Q: How can a small helical binder cover a surface where oily and aromatic side chains lie among polar and charged ones? That is the problem at this site on a bacterial TIGR00725 family protein.

The target sequence is: MAAHEHRSDGPWQIAVIGAGTSEAGLDPHAVDIGRLVAESGNILLCGGLGGIMEAAARGAKEAGGTTIGIVPGAERFQANSYIDYEIVTNLGHLRNFLIIHSADGVVALPGSYGTQTEISIAMKLGKPLVAISRHWHFIPEVHCYVNPDEAFSALLKQLGKRPGTDEK

The starting minibinder is: MSLEELMQKFFRRFYKILLPMSDEDFFKFLILMNEFLDIADRIEKSGAEPSPDEEEELEERWQEIEDFLNEVYEEEKKRREREEEGR

Co-folded model of the target and the binder:
Amino acid sequence: MAAHEHRSDGPWQIAVIGAGTSEAGLDPHAVDIGRLVAESGNILLCGGLGGIMEAAARGAKEAGGTTIGIVPGAERFQANSYIDYEIVTNLGHLRNFLIIHSADGVVALPGSYGTQTEISIAMKLGKPLVAISRHWHFIPEVHCYVNPDEAFSALLKQLGKRPGTDEK
Amino acid sequence: MSLEELMQKFFRRFYKILLPMSDEDFFKFLILMNEFLDIADRIEKSGAEPSPDEEEELEERWQEIEDFLNEVYEEEKKRREREEEGR
């Protein structure tokens, strides 16, 4: 069976990270990124909860995409309604390690300490990462974009230059 | 200073040790951050102002993170200084 060789060709898993607040759930850039992930034939990956995670998952679902939520608590049914596949961890914020490890690339929207921890994991692992708005501009090596289309195009360009998943 | 300004100052100080940090030290950093974030989330979800005990606990967890990272930073600084002198 040649299935794992086809996996190295795609689809890519794109993590979207950012604030979990109710106000962040209205962020049109998060919805746009979710849509772009789905339209490119890739999979949306997130922490499964509210805010940016929910907005991105909504954008992906509205564009016909697939969504995975890696949730922090001990039981099923924590994820927002736009998550197709919920993975239960009982790891609290440590589940962020699984999110970033599982990602081929990361899109960071504004957030606080939790989001900064995820960016730190991405930097440690050398994961391609782009940021929306100048919120994260103070972190060296993080490329910030105002326009979601431009940010996502830049991320895909980085991903297209990599060898397949098995060759990283 | 604001939370954002504190985050910026903190990260710029410690950015350079992030990549050379051992896997053990990096996991310890993540464990410390998890403890801090647990408390911060409980306070935020309560919708109430933190009690004096909650404020103290939050400050203690943050201080533990800073102390740990300062130690890693100073060890990396000393290592770089020895390499410079060996030239």

A: It has to bury the greasy parts while leaving the polar groups a partner or access to water. Initially, binder helix 1 lies along target Q116, M123 and F138, the following loop meets target K124, and helix 2 covers target H93, F97 and Y113. Every structure and outcome here is computed, not measured.

Q: Each round mutates the parent, the best binder so far. With L18S, is binding tightened or loosened?

A: Loosened, by the look of the prediction. L18, in helix 1, only grazes target S120 and K124, and serine makes no steady contact. Binder L19 also loses its backbone hydrogen bond to K124, so leucine may help position the loop.

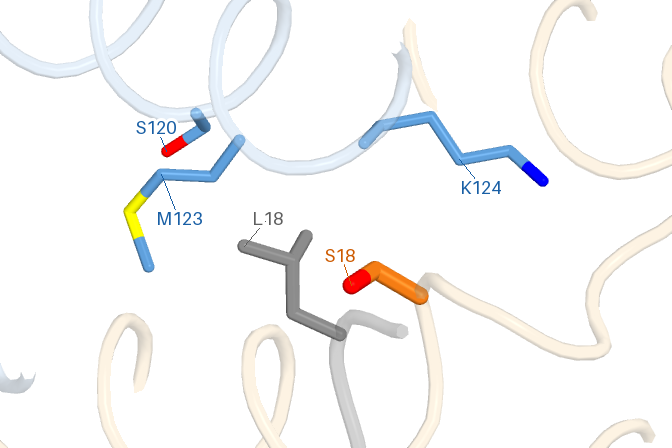
L18S near target S120, M123 and K124, with the old side chain gray, the new one orange and target residues blue. In every panel, a dashed line is a polar contact in that particular model; the text goes by what most predictions agree on, which may be fewer bonds.

Q: What happens to binding if we go with L37M?

A: It is predicted to improve, and this becomes the parent. Both side chains pack from helix 2 against target H93, Y113 and G114, so the contacts offer no clear explanation. Flexible, unbranched methionine may simply fit better.

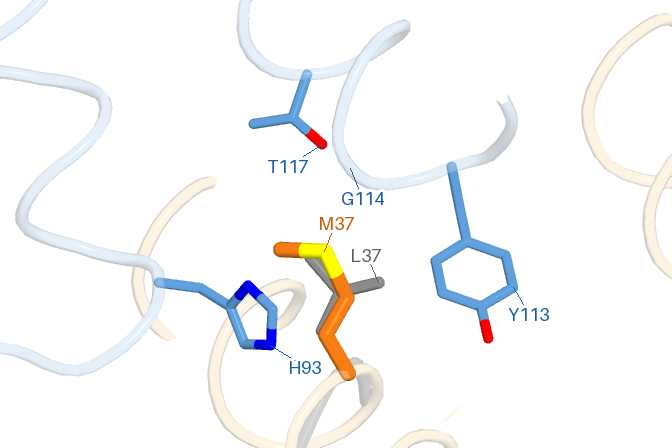
L37M with target H93, Y113, G114 and T117.

Q: Does the F14R variant bind less well than the parent?

A: Yes, far less well in the prediction. F14, in helix 1, has no steady target contact, yet arginine leaves the complex without a reliable pose. Perhaps the ring supports the binder's own fold, which a charged side chain would do poorly.

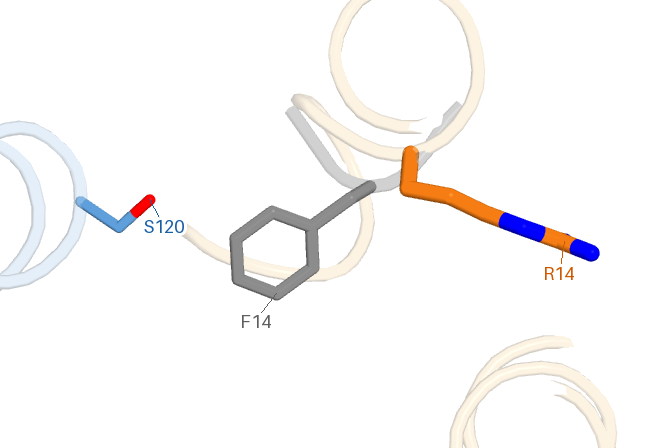
F14R near target S120.

Q: Quick sanity check on D23W: gain, loss, or wash?

A: A predicted wash, so D23 stays. This helix 2 aspartate just brushes target K124, whereas tryptophan packs against target F97, K124 and L125. The extra burial may be offset by giving up a negative charge near the lysine.

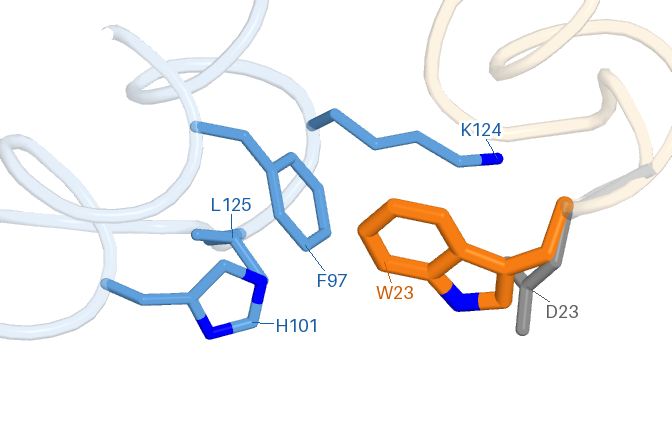
D23W with target F97, H101, K124 and L125.

Q: After M21Q, how well does this binder bind?

A: Probably less well than before, the model suggests. M21, in the loop, hydrogen bonds to target K124 through its backbone. Glutamine makes no steady contact, and binder L18 and L19 lose their backbone bonds to K124 too. The methionine side chain plausibly holds the loop in shape.

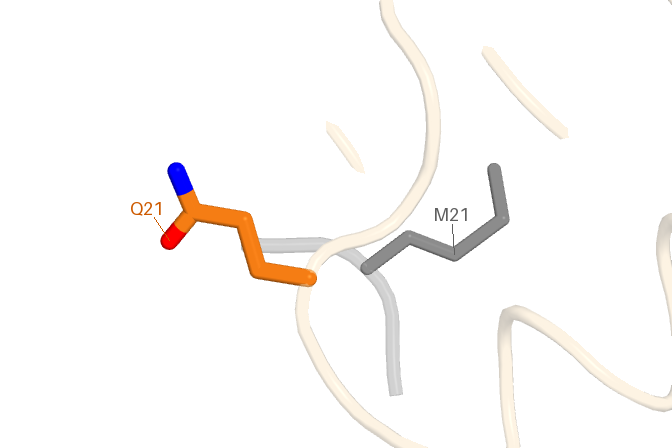
M21Q, with the old binder laid onto the new pose and no target residue close enough to be drawn.

Q: Does L3H tighten binding or loosen it?

A: It is predicted to tighten it, so H3 joins M37 in the parent. By now L3, early in helix 1, has no steady target contact, while histidine packs against target Y113. A polar ring may suit this tyrosine. Binder F10 also gains contact with target Q116, and L19 with target K124.

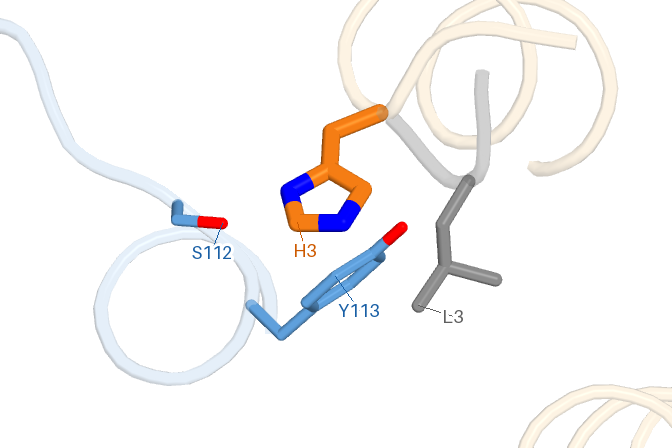
L3H beside target S112 and Y113.

Q: What happens to binding with F11H?

A: Predicted binding gets weaker. F11, in helix 1, packs against target Q116, F138 and I139. Histidine keeps only I139 and adds a hydrogen bond to target E141, apparently too little to repay the lost packing.

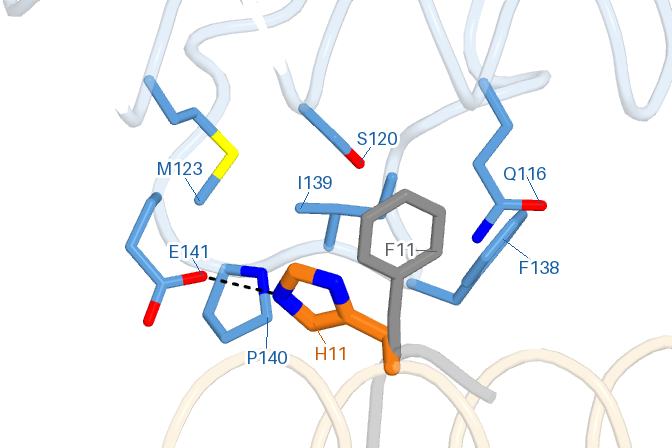
F11H among target Q116, F138, I139 and E141.

Q: Does F11L bind less well than the parent?

A: Yes, less well, according to the model. Leucine keeps target Q116 and F138 but misses I139. Being hydrophobic seems insufficient here without the reach of the phenyl ring.

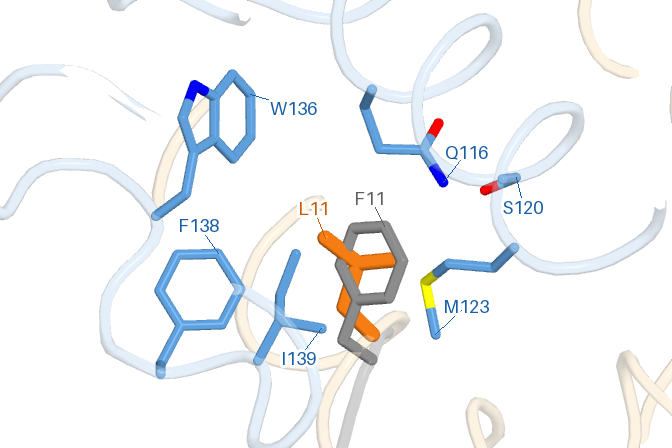
F11L among target Q116, F138 and I139.

Q: Is N34P a gain, a loss, or a wash?

A: A large predicted loss. N34, in helix 2, hydrogen bonds to the backbone of target H93 and packs against H93 and L94. Proline hardly reaches either, cannot donate that bond, and probably distorts the helix.

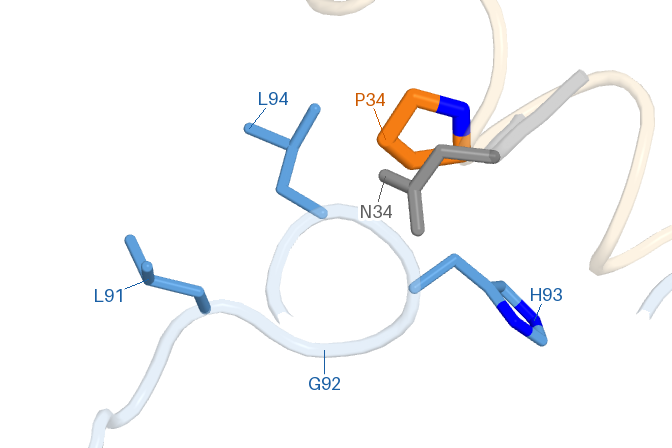
N34P beside target G92, H93 and L94.

Q: How well does the binder do after L18V?

A: Far less well than before, by prediction. In this parent, L18 packs against target S120 and M123. Valine loses both, leaving a backbone hydrogen bond to target K124. Like serine, it may be too short, and its branching near the backbone is awkward in a helix.

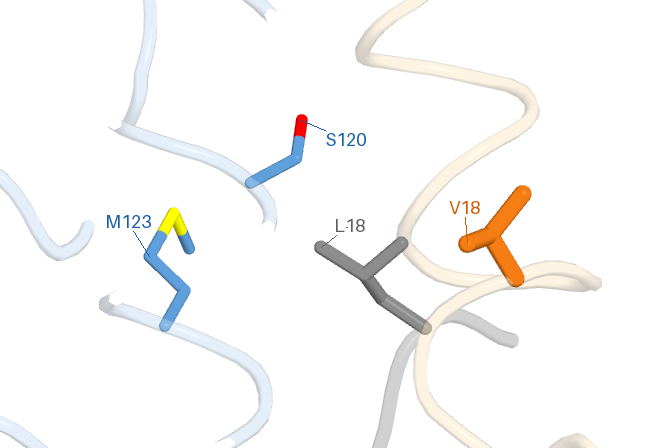
L18V beside target S120 and M123.

Q: With F10L, is binding tightened or loosened?

A: Seemingly neither, in the model, so the parent stands. F10, in helix 1, rests against target Q116, and leucine has no steady contact. That interaction appears dispensable.

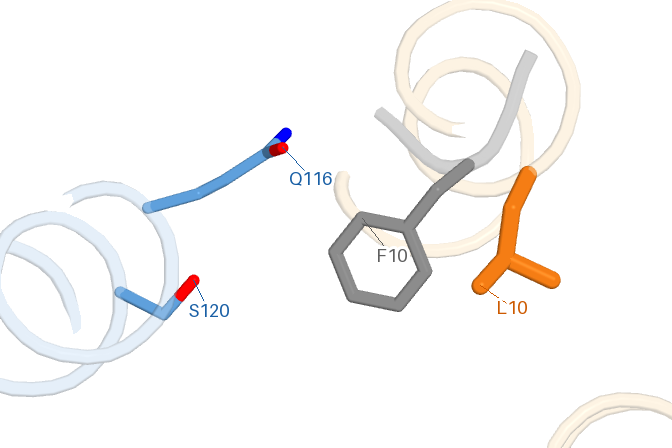
F10L near target Q116 and S120.

Q: And if we go with F10M?

A: Predicted binding is roughly unchanged, and F10 stays. Methionine only skims target Q116, again suggesting that this position tolerates other sizeable hydrophobic residues.

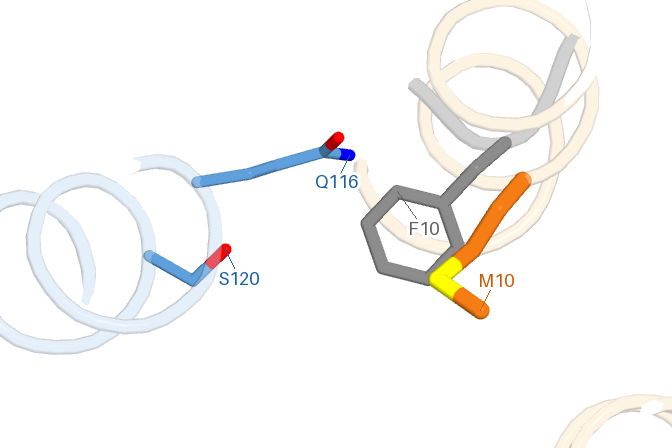
F10M near target Q116 and S120.

Q: Does the F11Q variant bind less well than the parent?

A: Yes, it is expected to bind much less well. Glutamine hydrogen bonds to target Q116 and packs against Q116 and F138, but loses I139. All three replacements give up part of phenylalanine's packing, and a polar amide probably suits this greasy patch badly.

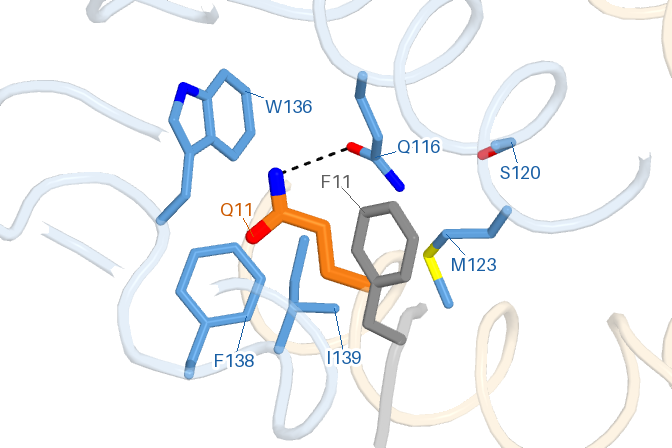
F11Q among target Q116, F138 and I139.

Q: Gain, loss, or wash for L30F?

A: A computed loss. L30, in helix 2, sits against target F97 and I121. Phenylalanine keeps F97 and reaches target H93, L94 and T117, but leaves I121. Binder M7, F10 and F11 each lose a contact, suggesting that the larger ring shifts how the binder sits.

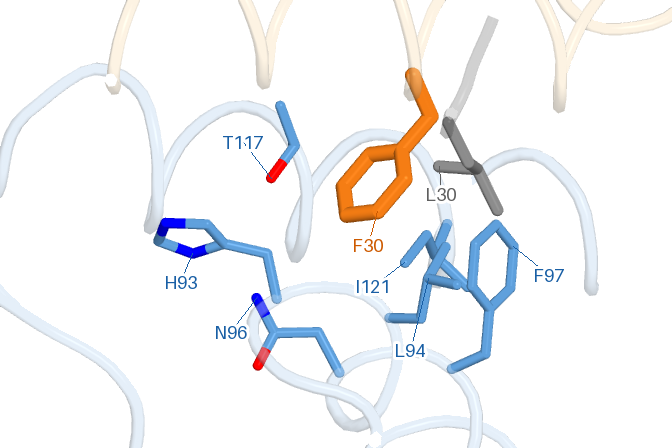
L30F among target H93, L94, F97, T117 and I121.

Q: After M33D, how well does it bind?

A: Probably less well than before, going by the prediction. M33, in helix 2, packs against target Y113. Aspartate instead hydrogen bonds to target Y113 and T117 and packs on T117. Stripping water from its charge may cost more than those bonds return.

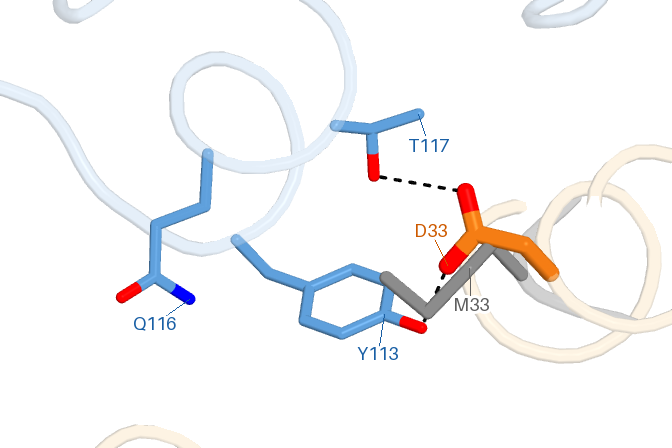
M33D with target Y113, Q116 and T117.

Q: With L19A, is binding tightened or loosened?

A: Tightened, by the look of the model, and the mutation is kept. In the loop, alanine gives up leucine's packing against target K124 but retains the backbone hydrogen bond. Binder F11 gains target I119, and binder F29 gains target S120, so less bulk may let both helices settle better.

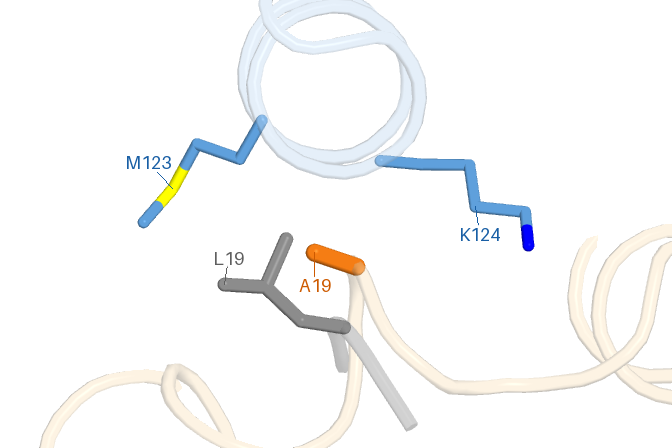
L19A beside target M123 and K124.

Q: Which design comes out best overall?

A: L3H/L19A/L37M, which is predicted to bind far better than the starting design, with a confidently modelled interface.

Its sequence is: MSHEELMQKFFRRFYKILAPMSDEDFFKFLILMNEFMDIADRIEKSGAEPSPDEEEELEERWQEIEDFLNEVYEEEKKRREREEEGR

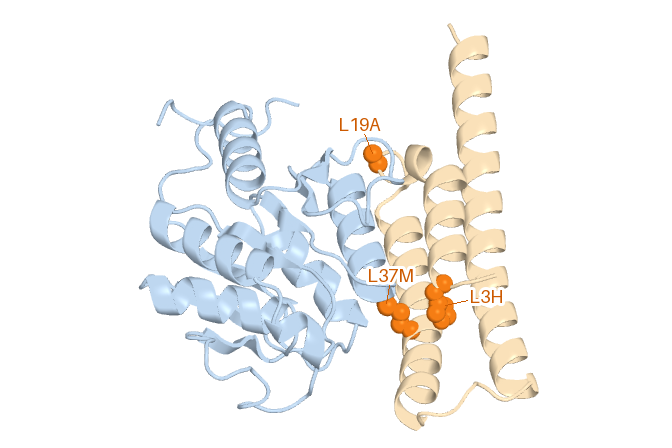
The final complex, with the target pale blue, the binder pale orange and the side chains changed by L3H/L19A/L37M as orange spheres.

Q: So what does this target want from a binder?

A: The predictions favor hydrophobic side chains of the right shape: phenylalanine at binder position 11 against target Q116, I119, M123 and I139, leucine at 18 against target S120 and M123, and leucine at 30 against target F97 and I121. Around target Y113, they favor methionines at 33 and 37, plus histidine at 3, which hydrogen bonds to that tyrosine in the final model.

Binder N34 supplies a hydrogen bond to the target H93 backbone, while the binder loop holds target K124 through backbone bonds, doing best with a small alanine at 19 and methionine at 21. Positions 10 and 23 look more forgiving.

The predictions argue against arginine at 14, proline at 34, shorter side chains at 18, a bulky ring at 30, and trading hydrophobic packing for hydrogen bonds at 11 or 33.